The target is a 2Fe-2S ferredoxin-type domain-containing protein from Pseudomonadota.

Target sequence: MPRIKFVEHDGTVHEVDVDSGSSLMKAAIDNLVPGIDADCGGECSCATCHVVLTDDWFKRLGSPVDREEEMLDMNPERRDTSRLSCQIRISEELEGIEVLLPEFQF

Starting minibinder: SEERRLMKEIAYIAGELGRELYRLAKRDPEARRLLRKLKRDYRRAMRAYAERLPGLRELAREFARDAAEIRAFLARKRAQ

The predicted pose of the binder on its target:
Amino acid sequence: MPRIKFVEHDGTVHEVDVDSGSSLMKAAIDNLVPGIDADCGGECSCATCHVVLTDDWFKRLGSPVDREEEMLDMNPERRDTSRLSCQIRISEELEGIEVLLPEFQF
Amino acid sequence: SEERRLMKEIAYIAGELGRELYRLAKRDPEARRLLRKLKRDYRRAMRAYAERLPGLRELAREFARDAAEIRAFLARKRAQ
Repeated sequence: MPRIKFVEHDGTVHEVDVDSGSSLMKAAIDNLVPGIDADCGGECSCATCHVVLTDDWFKRLGSPVDREEEMLDMNPERRDTSRLSCQIRISEELEGIEVLLPEFQF
Repeated sequence: SEERRLMKEIAYIAGELGRELYRLAKRDPEARRLLRKLKRDYRRAMRAYAERLPGLRELAREFARDAAEIRAFLARKRAQ
């Protein structure tokens, strides 16, 4: 089970161990991590599951493409390393990933 | 497309106004109310855009009215 670190804007850390296969968004919701909404249920039809990755993890996971890129382009809080957490599937390669939660979620 | 243009405009304005409202919302209940309204307007428009639902033009008009109310509020706060 990879360990995921959700980090709130104020520095509060939520460490969770999650089975591979579900999305990063679902892991946050299931573990009651604040700051991530799931209005669309993870179908990439909204931008309320917005997270920011460290530069290293962003390079490793890759840039958003296709529909994710389109949705992020419409998010006014988008940063250079933004992703939609519903589009990140948990695997052992994510062990230790640091997922930054934006201060303000639209 | 017209829908893309409308959604980009909504997003730009929402970001601008939302950041200002967010700074005030800690101490100003009206700023908090307006911020919640802005977020709701944004989310409704975004969902309609993302799911290709009808009504984005009507949502854009509602957004424009609420944005005007917010701009007036912010202007009053700046004068203080």

None of these binders has been made or assayed, so all structures and effects on binding are computed predictions.

What does M7E do to the binder's first helix? It is expected to hurt badly. Met7 lies against the target's Met74, whereas the glutamate variant has no reliable modelled pose. A charge is probably a poor partner for that greasy side chain, especially with the target's acidic Asp73 nearby.

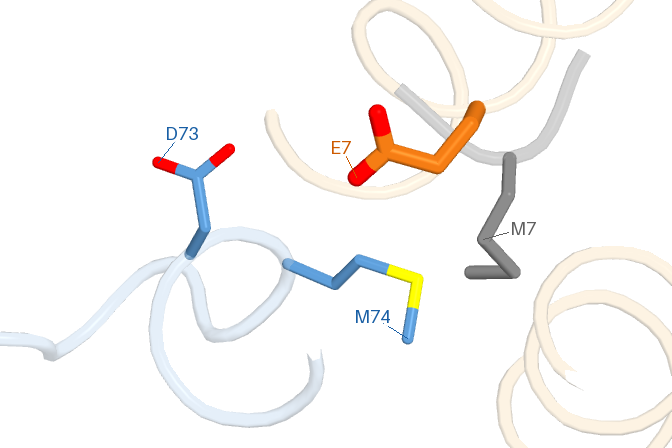
M7E beside the target's Asp73 and Met74, with the old side chain gray, the new one orange and target residues blue. Only one of the repeated predictions is pictured each time, with dashes for its possible hydrogen bonds; some don't hold up in repeat predictions, and the text doesn't count them.

How does A11I+R43P+E51S fare? This variant is also expected to hurt severely, and it cannot be placed with confidence. In the parent sequence, Ala11 touches the target's Met74 and Glu51 only grazes the target. Arg43, in the second helix, forms a salt bridge with the target's Asp37, rests on Thr48 and Phe106, and hydrogen-bonds to the Phe106 backbone. Helix-breaking proline is the likeliest culprit, though the swaps are not separated.

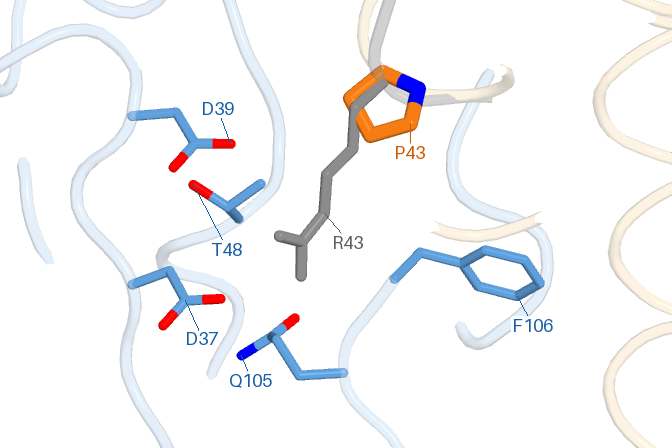
R43P laid onto the earlier pose, near the target's Asp37, Asp39, Thr48, Gln105 and Phe106.

What about A50D, late in the second helix? The swap is expected to hurt. Ala50 sits against the target's Ser45 and Met71, and its backbone hydrogen-bonds to Arg67. Aspartate trades that bond for a salt bridge to Arg67 and a hydrogen bond to Ser45. These look attractive, but may not repay the cost of stripping water from a charge beside Met71.

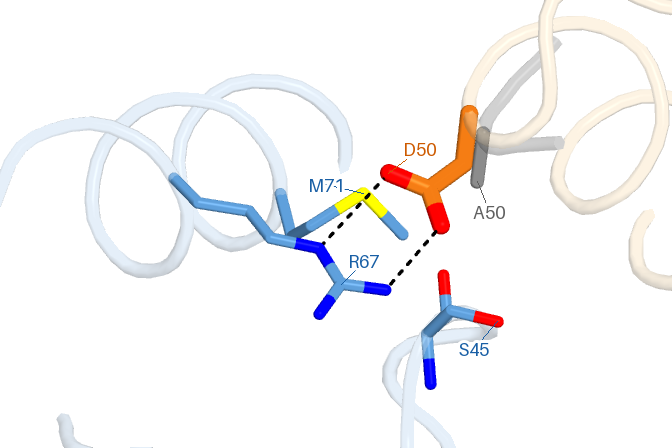
A50D with the target's Ser45, Arg67 and Met71.

Does Y22F change anything in the first helix? No real difference in binding is expected. Either ring lies against the target's Glu103 and Phe104, suggesting that the hydroxyl adds little. The parent sequence keeps Tyr22.

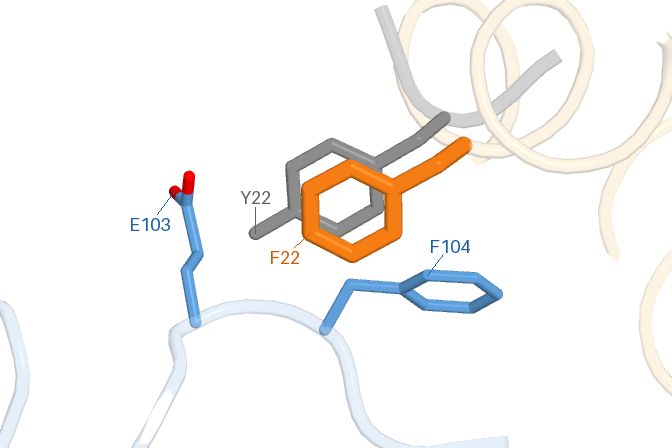
Y22F with the target's Glu103 and Phe104.

What follows from L35F in the second helix? It is expected to help, and the variant becomes the parent sequence. Leucine and phenylalanine both meet the target's Phe104, but a ring may fit that aromatic partner better. Neighbouring contacts shift too: binder Arg19 settles against Glu77 and Arg43 bonds to the Gln105 backbone, while Lys39 lets go of Phe104 and Gln105, and Ala14 of Phe106.

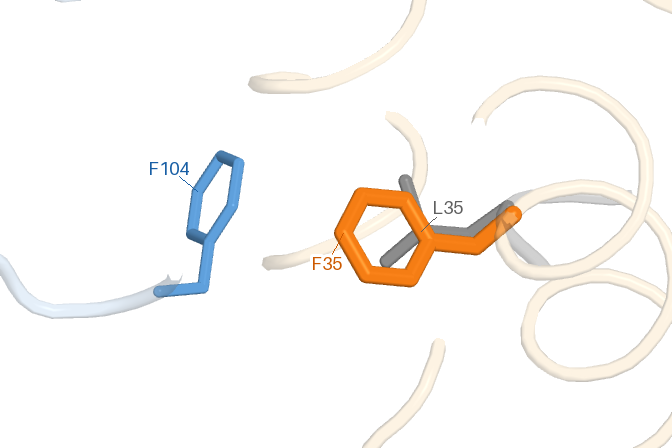
L35F with the target's Phe104.

How does M7L+M46Y compare, with a swap in each helix? The pair is expected to hurt. Leu7 retains the contact with the target's Met74. Tyr46 keeps methionine's partners, Met71 and Met74, bonds to the Met71 backbone and extends to Ser45, Cys46 and Ala47 in a target loop. Binder Ala11, however, loses Met74. The bulky ring may disturb the fit, though leucine could share the blame.

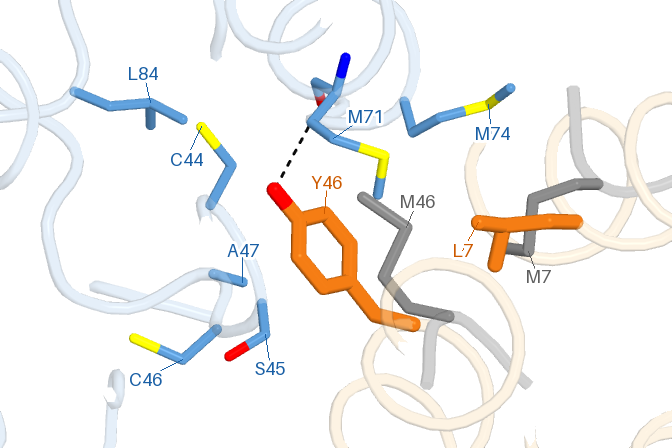
M46Y and M7L among the target's Cys44, Ser45, Cys46, Ala47, Met71, Met74 and Leu84.

Where does Y12I+Y22H+E51K lead? Together these swaps are expected to help, and all pass into the parent sequence. Binder position 12 has no lasting target contact with either side chain. His22 still lies against the target's Glu103 and Phe104, and adds a hydrogen bond to Glu103. Lys51, in the second helix, stays on Ser45 and forms a salt bridge with Glu43, which glutamate would repel. Binder Lys8 also gains a bond to the Asp73 backbone. Better polar pairing is a plausible explanation, but no single swap can be credited.

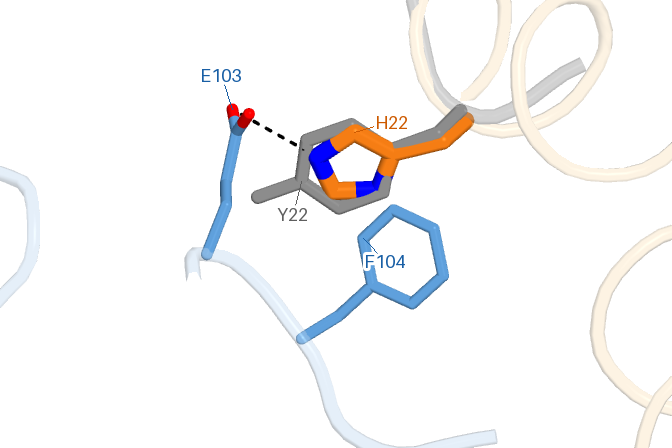
Y22H with the target's Glu103 and Phe104.

What is the effect of M7T+K51Q? It is expected to hurt. Thr7 still touches the target's Met74, but is shorter, more polar and less suited to a helix. Gln51 hydrogen-bonds to Ser45 while giving up lysine's salt bridge with Glu43. Either change could account for the decline.

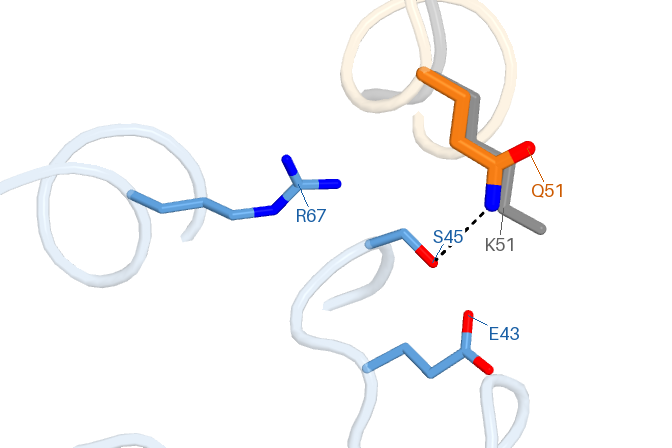
K51Q with the target's Glu43, Ser45 and Arg67.

And A11L, in the first helix? This swap is expected to hurt. Alanine touches the target's Met74, and leucine reaches Pro76 as well. Yet binder Lys8 loses its bond to the Asp73 backbone and Tyr49 comes off Met71, as though the larger side chain props the surfaces apart.

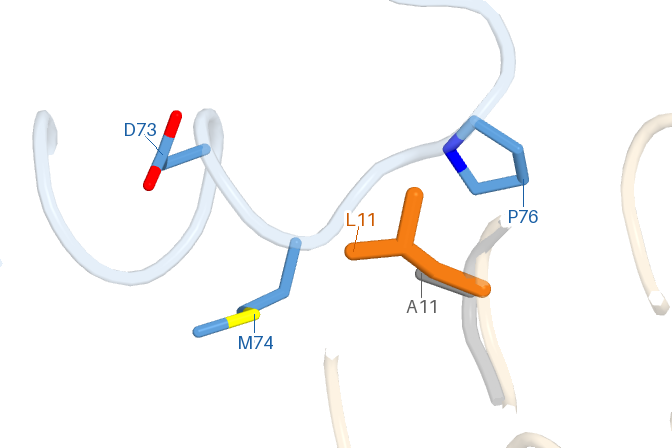
A11L with the target's Asp73, Met74 and Pro76.

What happens with R19Y+R43L+R47L? The combination is expected to hurt. Arg19 in the first helix pairs with the target's Glu77, while tyrosine finds no stable partner. Leu43 meets only Asp39, giving up arginine's links to Asp37, Thr48, Gln105 and Phe106. Leu47 rests on Ser45, which arginine merely brushes. Removing positive charge from a binder facing so acidic a surface probably outweighs that gain.

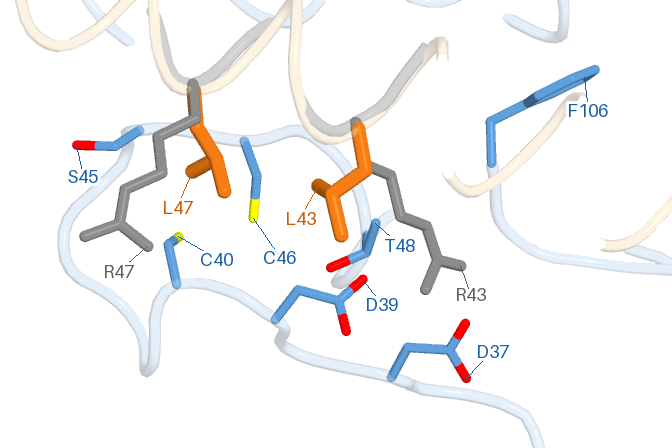
R43L and R47L near the target's Asp37, Asp39, Cys40, Ser45, Cys46, Thr48 and Phe106.

Does E9R matter? Binding is expected to stay about the same, and the swap is not kept. Neither side chain at this first-helix position holds a contact with the target, so added positive charge appears to need a partner within reach.

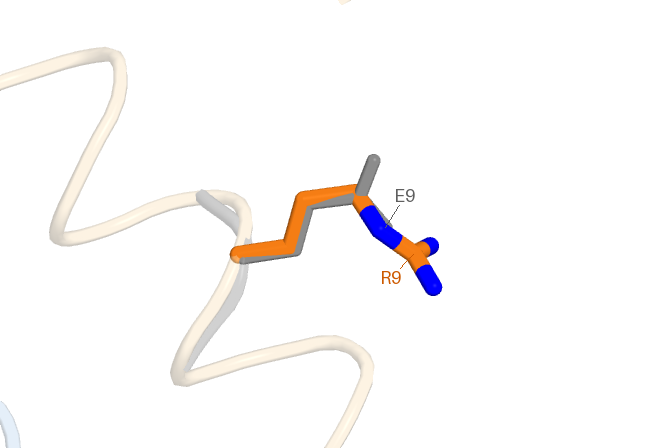
E9R, with no target residue close enough to be drawn.

What comes of R43K? It is expected to hurt, even though the charge is preserved. Lysine still touches the target's Phe106 and pairs with Asp39, but loses Asp37, Thr48 and the bonds to the Gln105 and Phe106 backbone. Arginine's broad, flat tip can donate hydrogen bonds in several directions, which probably explains its advantage here.

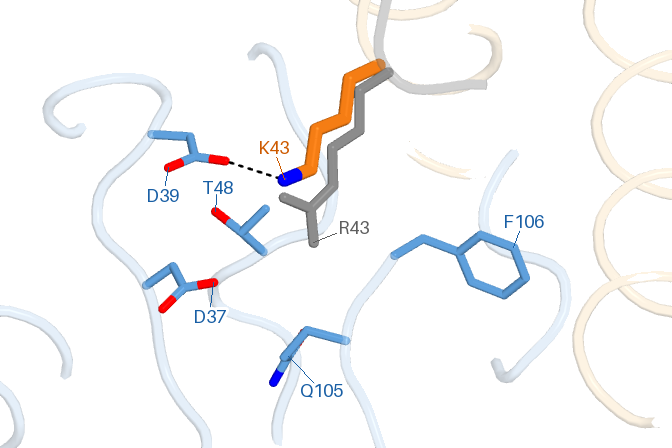
R43K with the target's Asp37, Asp39, Thr48, Gln105 and Phe106.

How about A45L+K51E+R52G? This set is expected to hurt. Binder position 45 stays out of steady contact. Glu51 hydrogen-bonds to the target's Ser45 but forfeits the salt bridge with Glu43. In the loop after the second helix, Gly52 removes arginine's salt bridge with Glu70, along with an unfavourable approach to Arg67. Binder Lys8, Ala11 and Lys39 also shed contacts. The lost charge pairs are the likely cause, though their shares are unknown.

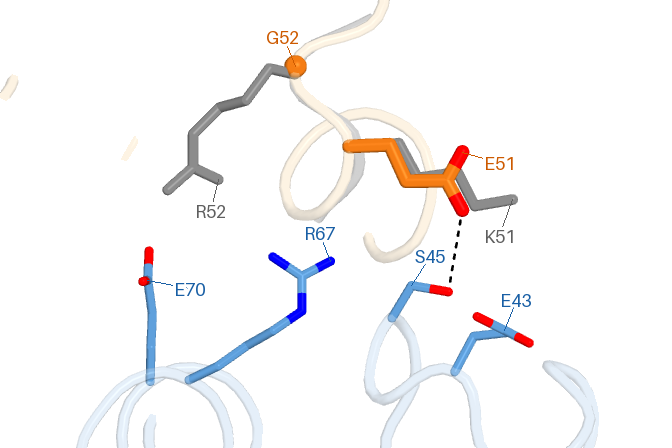
K51E and R52G with the target's Glu43, Ser45, Arg67 and Glu70.

What does G15L+R47Q bring? It is expected to hurt a great deal. Gly15 in the first helix only skims the target's Pro76, Glu77 and Phe106, whereas leucine presses on these and on Phe104. Binder Ala11 shifts from Met74 to Pro76, and Lys8 loses its bond to the Asp73 backbone. Position 47 just brushes Ser45 either way. Leucine may be wedging the helix out of place, although the lost charge at 47 could contribute.

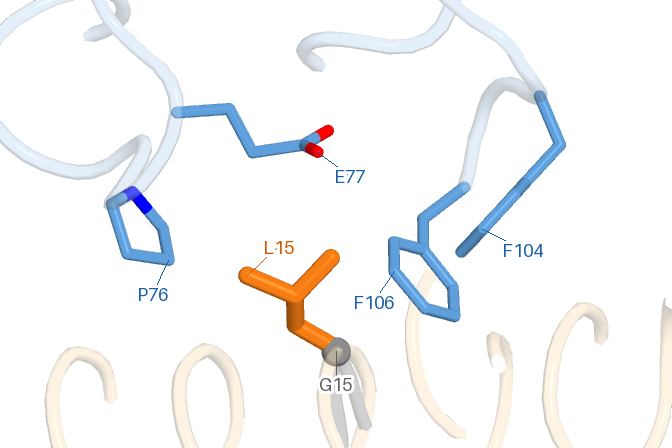
G15L with the old binder laid onto the new pose, near the target's Pro76, Glu77, Phe104 and Phe106.

How does A14I+H22W turn out? These first-helix swaps are expected to help, and both enter the parent sequence. Ala14 hardly reaches the target's Phe106, while isoleucine nestles against both Phe106 and Pro76. Trp22 keeps histidine's contacts with Glu103 and Phe104, including the hydrogen bond, using a larger ring. Binder Phe35 now reaches Phe106, Arg19 bonds to the Pro76 backbone and Arg43 pairs with Asp39, although Arg43 leaves Thr48 and Gln105, and Tyr42 leaves Pro76. Fuller nonpolar packing is a reasonable explanation, with the credit undivided.

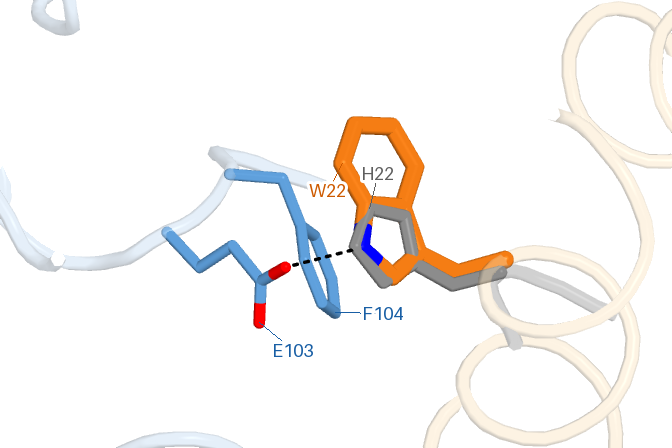
H22W with the target's Glu103 and Phe104.

What results from I14P+R19N? The pair is expected to hurt sharply. Pro14 touches the same target residues as isoleucine, Pro76 and Phe106, but proline tends to kink a helix. Asn19 meets Phe104 and gives up arginine's salt bridge with Glu77 and bond to the Pro76 backbone. A new salt bridge from binder Lys26 to Glu103 seems not to compensate, and either swap could dominate the loss.

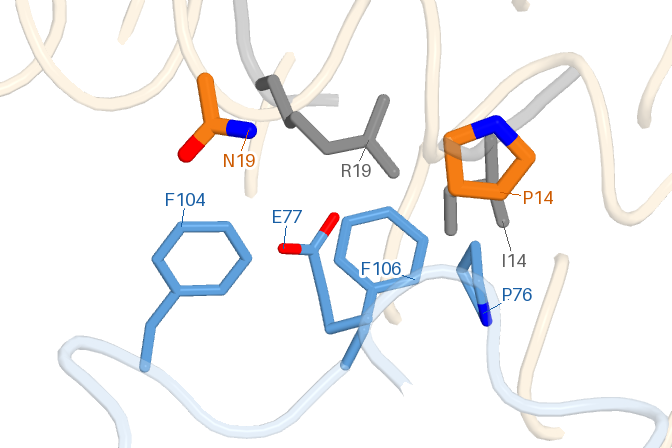
R19N and I14P with the target's Pro76, Glu77, Phe104 and Phe106.

The best design overall carries Y12I+A14I+Y22W+L35F+E51K. It has a confidently modelled interface and is predicted to bind far better than the starting minibinder.

Final sequence: SEERRLMKEIAIIIGELGRELWRLAKRDPEARRLFRKLKRDYRRAMRAYAKRLPGLRELAREFARDAAEIRAFLARKRAQ

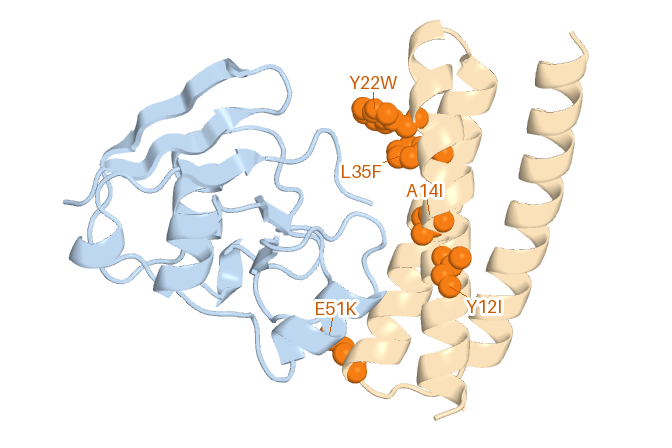
The whole final complex, with the target pale blue, the binder pale orange and side chains that differ from the start as orange spheres.

The predictions favor a binder that covers two nonpolar patches. Around the target's Met71 and Met74, that means Met7, Met46 and Tyr49, with small alanines at 11 and 50. Around the target's Pro76, Phe104 and Phe106, it means aromatic rings at 22, 35 and 42, isoleucine at 14 and probably glycine at 15.

They also favor positive side chains placed to meet the target's acids: Arg4 and Lys8 at Asp73, Arg19 at Glu77, Arg47 at Asp39, Lys51 at Glu43 and Arg52 at Glu70. The clearest case is Arg43, between Asp37, Asp39 and Phe106, where even lysine falls short. They disfavor acids at 7 and 50, extra bulk at 11 and probably at 15 and 46, and prolines within the helices. Added contacts appear to pay only when the rest of the interface stays seated.